The target is a chemotaxis protein from Clostridia, or possibly one domain of it. Its site spans several helices and two loops, mixing leucine-rich patches with many acidic side chains.

Target sequence: MNVEDRKFLDRINKYAEKVLGDIDPQKTPVSLQLEKLKPEMERIAGETGEALDDIFIRYMDLASEAGAEAERKLKEELGPDLDLDLGGE

Starting nanobody: DVQLVESGGGLVQAGGSLRLSCAASGFTFSHYDMYWGRQAPGKGREWVSGIDRDGRKTAYAKSVKGRFTISRDNAKNTLYLQMNNLKPEDTALYYCARRGSVFRTTMYWGQGTQVTVSS

A model of the two together, with the target as the first chain:
Amino acid sequence: MNVEDRKFLDRINKYAEKVLGDIDPQKTPVSLQLEKLKPEMERIAGETGEALDDIFIRYMDLASEAGAEAERKLKEELGPDLDLDLGGE
Amino acid sequence: DVQLVESGGGLVQAGGSLRLSCAASGFTFSHYDMYWGRQAPGKGREWVSGIDRDGRKTAYAKSVKGRFTISRDNAKNTLYLQMNNLKPEDTALYYCARRGSVFRTTMYWGQGTQVTVSS
Repeated sequence: MNVEDRKFLDRINKYAEKVLGDIDPQKTPVSLQLEKLKPEMERIAGETGEALDDIFIRYMDLASEAGAEAERKLKEELGPDLDLDLGGE
Repeated sequence: DVQLVESGGGLVQAGGSLRLSCAASGFTFSHYDMYWGRQAPGKGREWVSGIDRDGRKTAYAKSVKGRFTISRDNAKNTLYLQMNNLKPEDTALYYCARRGSVFRTTMYWGQGTQVTVSS
């Protein structure tokens, strides 16, 4: 992941913490979480001239890459018993 | 804004105990798994322990299992680490962490609290 990709990811993730603060991430569909991110993605699309759909696809790809690396490291160091919760388990 | 503030570090003799606290604010604490990590001088960060959002599941690194106990009090928005039988190799800056909201790709870290274990 290059510097521009990291800046893009960090910008959207920072906005996400602002607009998703009180949402339960385990009980809220990812699609609704992404919908809350749309205003910032529209601003990026306006700044770069890229289509909004391409901004969403780029974010999804980069976020998935970063999430897989973070999960691998956690499982390696803490073991699988603290498997993330994301399942609403 | 998300804030995590660690406390309870200090200088302790080998074999001693310390209890670390992490005060959380700016988010709904009970919705998130929480973690303790540490960084010794000149080394990379390593994960120490984790606890799920309702406190029912915990995990520990092999080097601390049996000596450290993670817990949380969701009514007080506070995460704890009870450290017993401390060893010089436990000397590190200890920090708590929370995962990000979407895809869990961003970790929020506190400033850390120093634990120094003398031999």

All structures and verdicts on binding here come from computation, not experiment. Residues are numbered sequentially along each chain, not by an antibody scheme. Each mutant changes the template, the best nanobody so far, and is compared with it. The starting template has no reliable pose on the target.

## Positions 31 and 57

What do His31→Tyr and Lys57→Asn do? The mutant ranks better and becomes the template. A pose emerges, with Tyr31 in CDR1 resting on the target's Ile23 and Asp24, and Asn57 in CDR2 grazing its Leu84. Either change could be responsible.

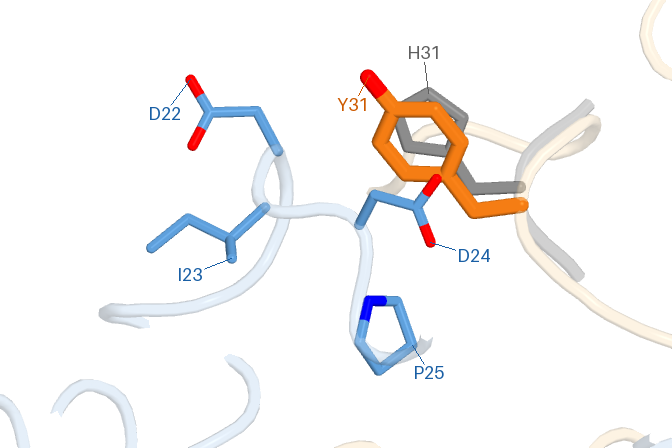
His31→Tyr is shown by target Ile23 and Asp24, with the old side chain gray, the new one orange and target residues blue. Each close-up shows one of several predicted models, with close polar atoms joined by dashes; the description keeps to bonds found in a majority of the models.

## Positions 31 and 105

How does Tyr31→His fare with Thr105→Ala? It ranks worse, and the pose becomes uncertain. Tyr31 loses its place on the target's loop, while position 105 in CDR3 gives up packing on target Ala63 and a backbone hydrogen bond with target Gly67.

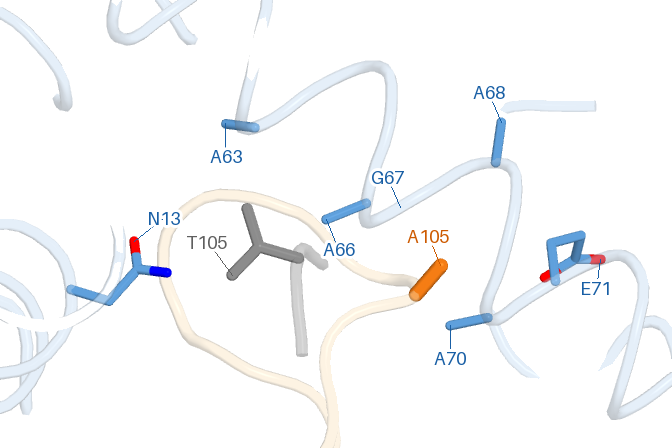
Thr105→Ala is laid onto the template's pose near target Ala63 and Gly67.

## Positions 28, 53 and 99

What follows from Thr28→Trp, Arg53→His and Arg99→Asp? Binding is predicted to be far weaker, with no dependable pose. Thr28 only brushes the target, but Arg53 and Arg99 form salt bridges with its Asp24 and Glu71, respectively. Removing them may contribute, though no change is isolated.

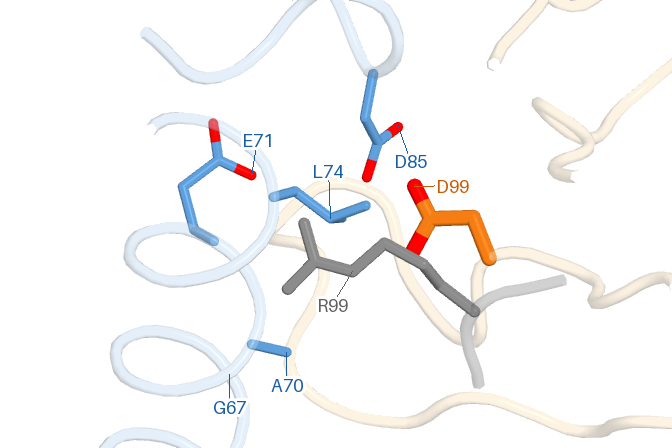
Arg99→Asp is laid onto the template's pose near target Gly67 and Glu71.

## Positions 28, 31 and 105

And Thr28→Tyr, Tyr31→Lys and Thr105→Asn? This mutant ranks worse and cannot be placed with confidence. Flexible lysine may replace the ring poorly against target Ile23, although the other changes could matter too.

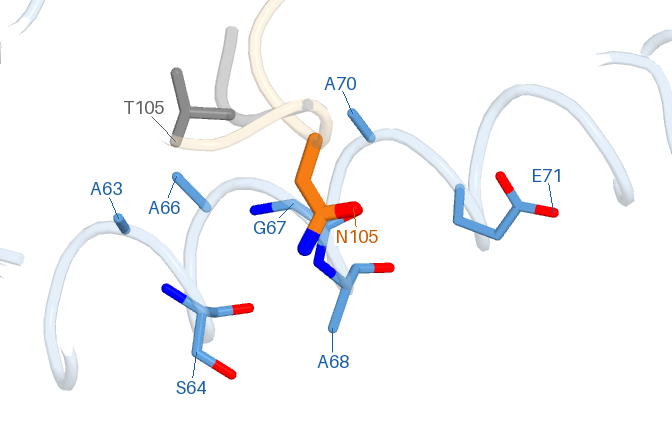
Thr105→Asn is overlaid on the template's pose beside target Ala63 and Gly67.

## Positions 27, 52 and 101

What comes of Phe27→Tyr, Asp52→Asn and Ser101→Tyr? The mutant is predicted to bind more tightly, and all three are kept. Positions 27 and 52 hold their contacts. Ser101 hydrogen-bonds to target Glu17, whereas Tyr101 spreads over the target's Glu17, Leu20, Gly21 and Ile23 and bonds to that loop's backbone. A ring tipped with a hydroxyl plausibly suits this partly greasy surface, but cannot take sole credit.

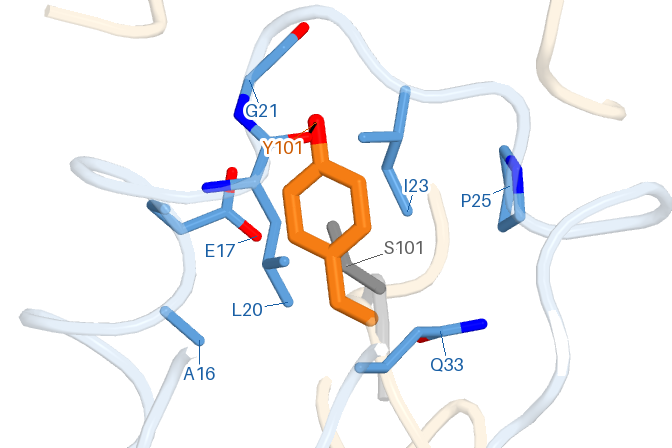
Ser101→Tyr is shown among target Glu17, Leu20, Gly21 and Ile23.

## Positions 52, 53 and 103

Where do Asn52→Tyr, Arg53→Thr and Phe103→Met lead? To a worse rank, without a trustworthy pose. They disturb three patches at once: Asn52 on target Leu84, Arg53 on target Asp24 and Gln26, and Phe103 on the largely nonpolar surface around target Met60.

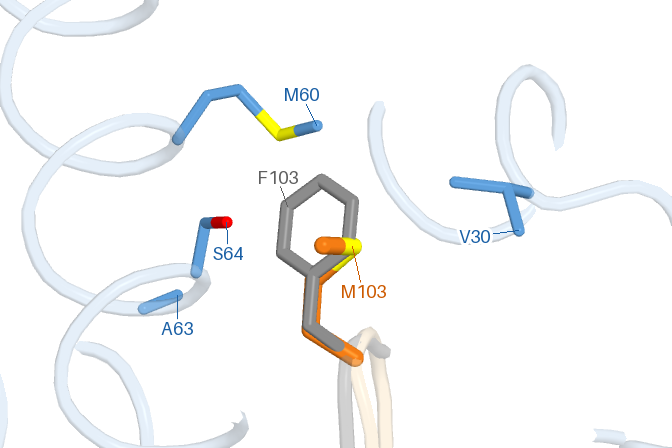
Phe103→Met is shown near target Val30, Met60, Ala63 and Ser64.

## Position 50

What does Gly50→Met do in CDR2? The rank is about the same, so the template stays. Glycine skims target Leu78 and Leu84, while methionine packs against target Leu82. Packing lost elsewhere may cancel that gain.

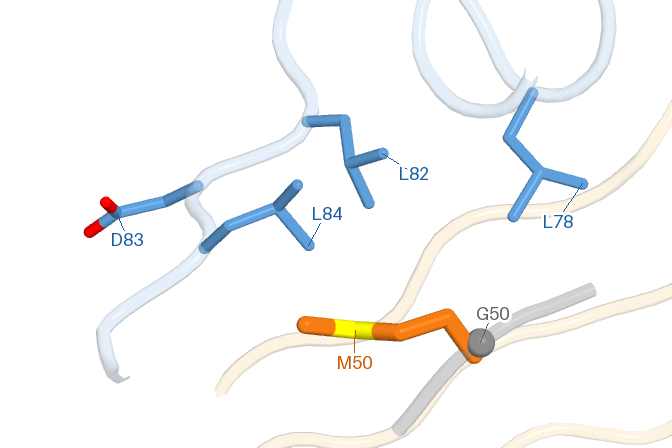
Gly50→Met is shown beside target Leu78, Leu82 and Leu84.

## Positions 57 and 103

How about Asn57→Phe with Phe103→Val? Predicted binding hardly moves, and neither is kept. Phe57 finds no steady partner. Val103 reaches less of the target than phenylalanine but retains its Met60 and Ala63, suggesting that a smaller hydrophobic group can serve.

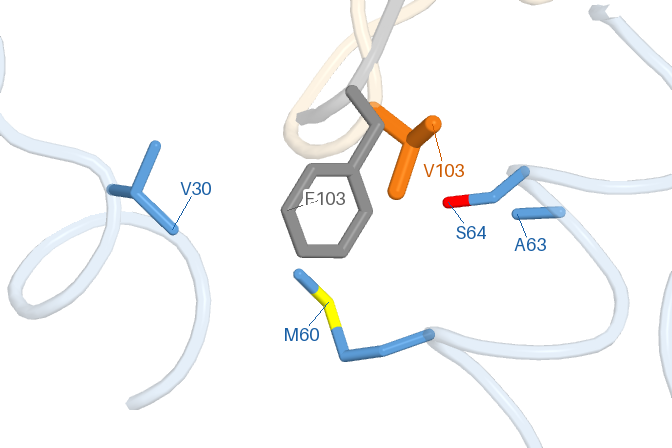
Phe103→Val appears with target Val30, Met60 and Ala63.

## Position 105

Does Thr105→Ser make a difference? It ranks better and joins the template. Both side chains hydrogen-bond to target Asn13 and touch target Ala63, so local contacts do not explain the result. Farther away, the binder's Ala59 and Lys65 gain packing and a salt bridge, respectively, with target Asp81, which may help.

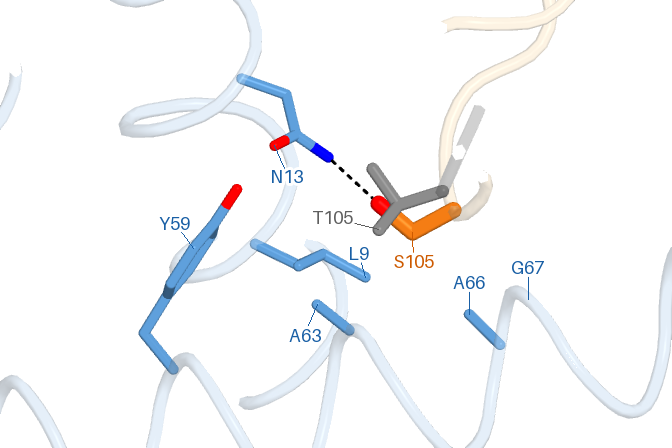
Thr105→Ser is shown near target Asn13 and Ala63.

## Positions 32 and 99

What happens with Tyr32→Phe and Arg99→Glu? The mutant is expected to be a far stronger binder and becomes the template. Position 32 still lies against target Pro25. Position 99 abandons its salt bridge to target Glu71 and hydrogen-bonds to target Gln26, as the binder's Asp33 now does too. Even on an acidic target, a carboxylate can find a partner in a neutral amide. This network may explain the gain, although Phe32 could share the credit.

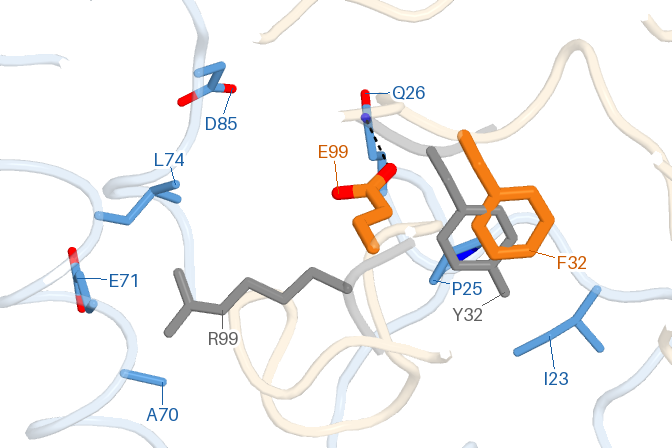
Arg99→Glu and Tyr32→Phe are shown with target Pro25, Gln26 and Glu71.

## Positions 31 and 102

How do Tyr31→Arg and Val102→Trp compare? They rank far worse. Arg31 loses the packing on target Ile23. Trp102 lies on the target's Val30, Tyr59 and Met60, giving up valine's backbone hydrogen bond to target Gln33, and the binder's Arg98 loses its salt bridge to target Glu17. The bulky indole may displace CDR3.

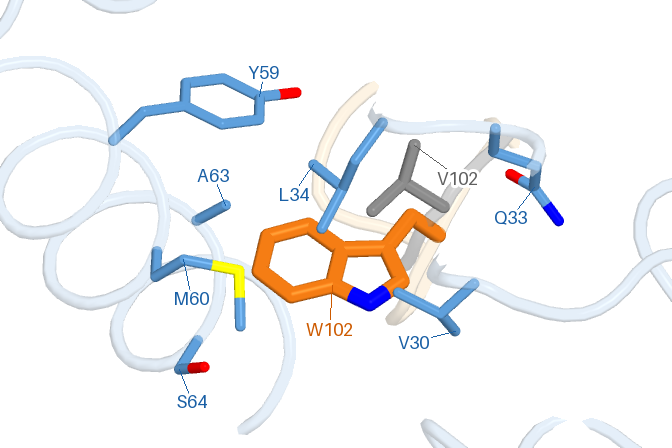
Val102→Trp is shown among target Val30, Gln33, Tyr59 and Met60.

## Positions 102, 104 and 105

What about Val102→Tyr, Arg104→His and Ser105→Lys? Far weaker binding is predicted, and the pose shifts. Tyr102 makes broad contact around target Leu34, but His104 and Lys105 scarcely reach the surface. The hydrogen bonds from Arg104 and Ser105 to the target backbone at Asp85 and Gly67 disappear. One residue's richer contacts need not improve the whole interface.

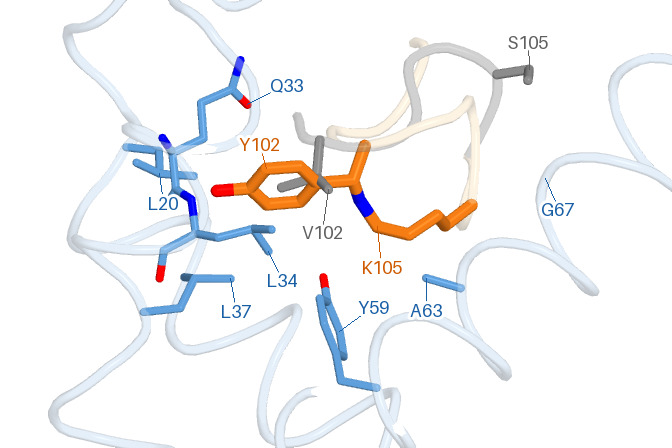
Val102→Tyr and Ser105→Lys appear with target Gln33, Leu34, Ala63 and Gly67.

## Positions 59 and 100

What do Ala59→Arg and Gly100→Leu bring? The mutant ranks far worse. Arg59 gains a salt bridge to target Asp85, but the binder's Lys65 loses its own to target Asp81. Leu100 meets target Asn13, whereas glycine lies near target Pro25. Added bulk at either position may force a poorer arrangement.

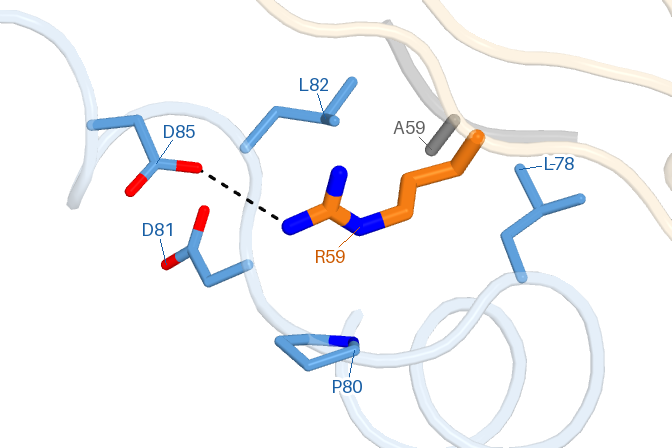
Ala59→Arg is shown beside target Leu78, Asp81 and Asp85.

## Position 53

How does Arg53→Lys fare? It ranks about level, and the template keeps arginine. Lysine reproduces the salt bridge to target Asp24 and the hydrogen bond to target Gln26, so either long, positive side chain seems adequate.

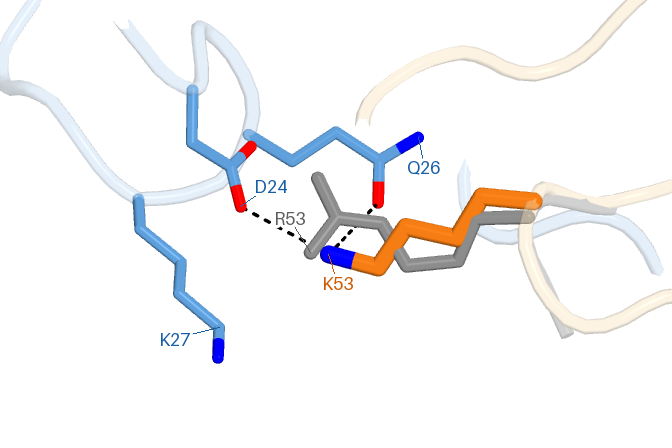
Arg53→Lys is shown with target Asp24, Gln26 and Lys27.

## Positions 31, 33 and 105

What results from Tyr31→Asn, Asp33→Asn and Ser105→Ala? Expected binding is about unchanged, and the template stands. Asn31 loses target Ile23, and hydrogen bonds from positions 104 and 105 to the target backbone vanish. Asn33, however, keeps target Gln26 and adds a bond to target Asp85, perhaps compensating.

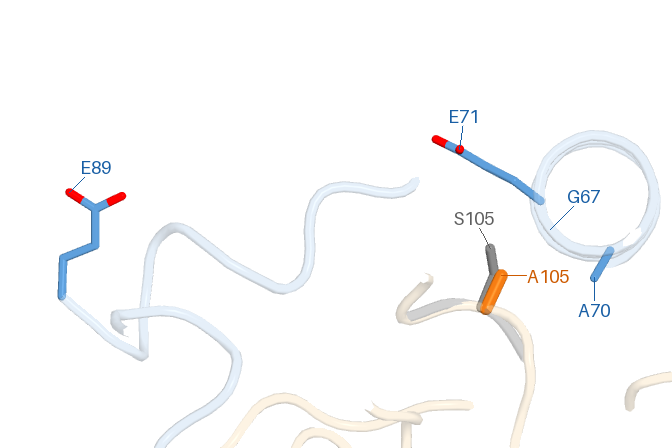
Ser105→Ala is shown near target Gly67, Ala70 and Glu71.

## Positions 53 and 58

And Arg53→Lys together with Thr58→Gln? The rank is much the same, so neither is adopted. Lysine again matches arginine's contacts, and either residue at 58 merely grazes target Asp81.

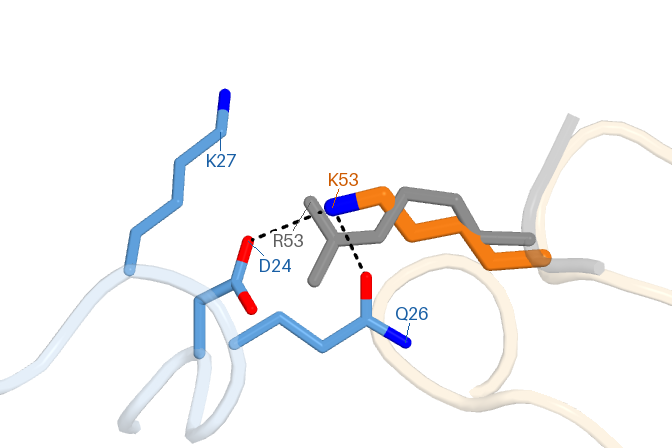
Arg53→Lys appears beside target Asp24, Gln26 and Lys27.

## Glutamine at 104

What does Arg104→Gln do alone? The mutant is predicted to bind far more weakly. Arginine lies along target Gln26 and bonds to the backbone of target Asp85, linking the two loops. Shorter, neutral glutamine instead meets target Asn13 in a shifted pose, suggesting that reach or charge matters.

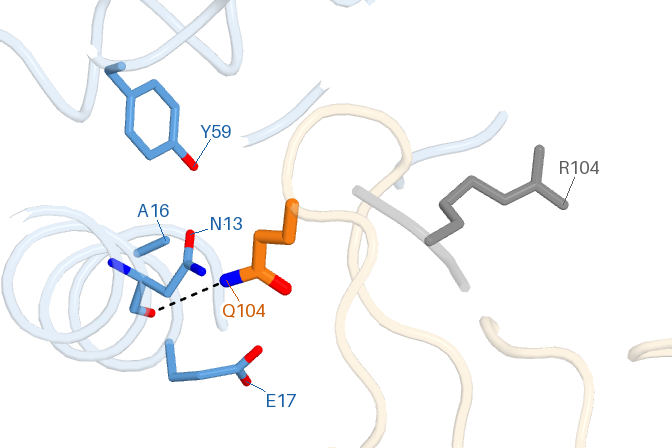
Arg104→Gln is shown near target Asn13 and Glu17, with the old binder laid onto the new pose.

## Positions 31 and 99

Where do Tyr31→His and Glu99→Arg leave the design? It ranks worse. His31 keeps target Asp24 but loses target Ile23, and Arg99 leaves target Gln26 for target Glu71. This fits a preference for glutamate at 99, again without isolating it.

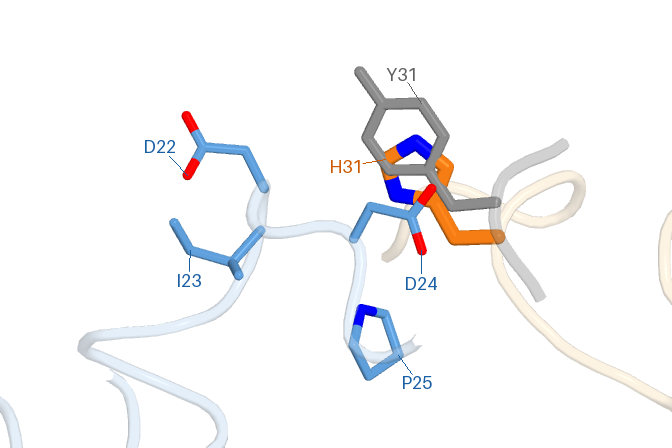
Tyr31→His is shown against target Ile23 and Asp24.

## Leucine at 104

What is the effect of Arg104→Leu? A far weaker binder is expected. Leucine settles on target Ala70 and Glu71, and its side chain cannot donate the hydrogen bond to target Asp85. As with glutamine, losing the link between the loops is a plausible cause.

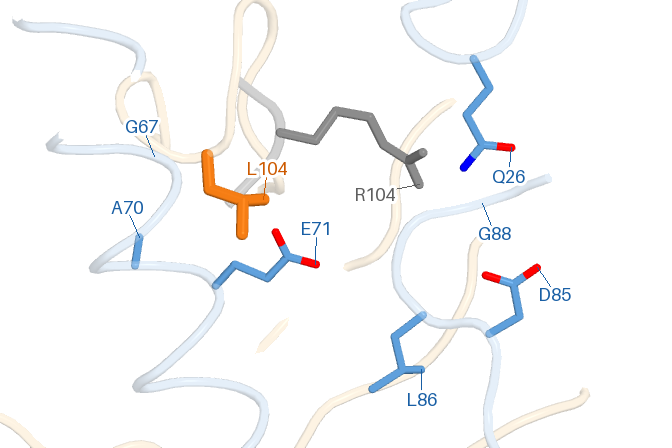
Arg104→Leu is shown with target Gln26, Ala70, Glu71 and Asp85.

## What the predictions favor

The best design is the template established by Tyr32→Phe and Arg99→Glu. It also carries Phe27→Tyr, His31→Tyr, Asp52→Asn, Lys57→Asn, Ser101→Tyr and Thr105→Ser, ranks far better than the start, and has a confidently modelled interface.

Its sequence: DVQLVESGGGLVQAGGSLRLSCAASGYTFSYFDMYWGRQAPGKGREWVSGINRDGRNTAYAKSVKGRFTISRDNAKNTLYLQMNNLKPEDTALYYCAREGYVFRSTMYWGQGTQVTVSS

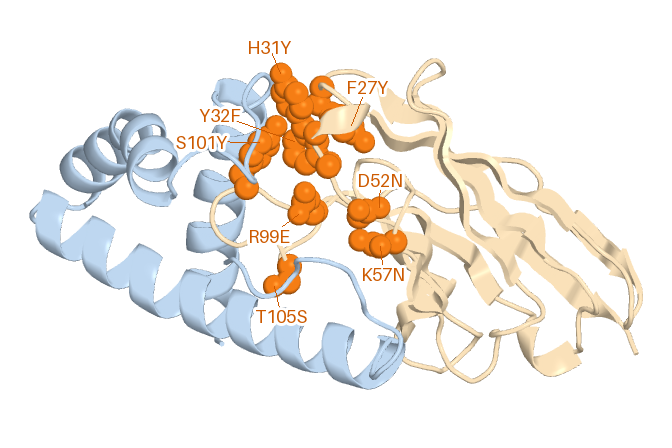
The whole complex shows the target in pale blue and the binder in pale orange, with side chains that differ from the start as orange spheres.

The predictions favor a binder that surrounds target Gln26 with polar partners: arginine at 104, arginine or lysine at 53, a hydrogen-bonding residue at 33 and probably glutamate at 99. Aromatic rings at 31, 32 and 101 cover the target's loop from Leu20 to Pro25, though asparagine at 31 is tolerated in one combination. The binder's Tyr35 and Trp47, never varied, cover target Leu74 and Leu78, while its Lys65 and Arg98 pair with target Asp81 and Glu17. Serine is preferred to threonine at 105.

The predictions argue most directly against glutamine or leucine at 104. Less certainly, because those changes come in combinations, they disfavor large aromatics at 102, added bulk at 59 or 100, and loss of the positive charge at 53.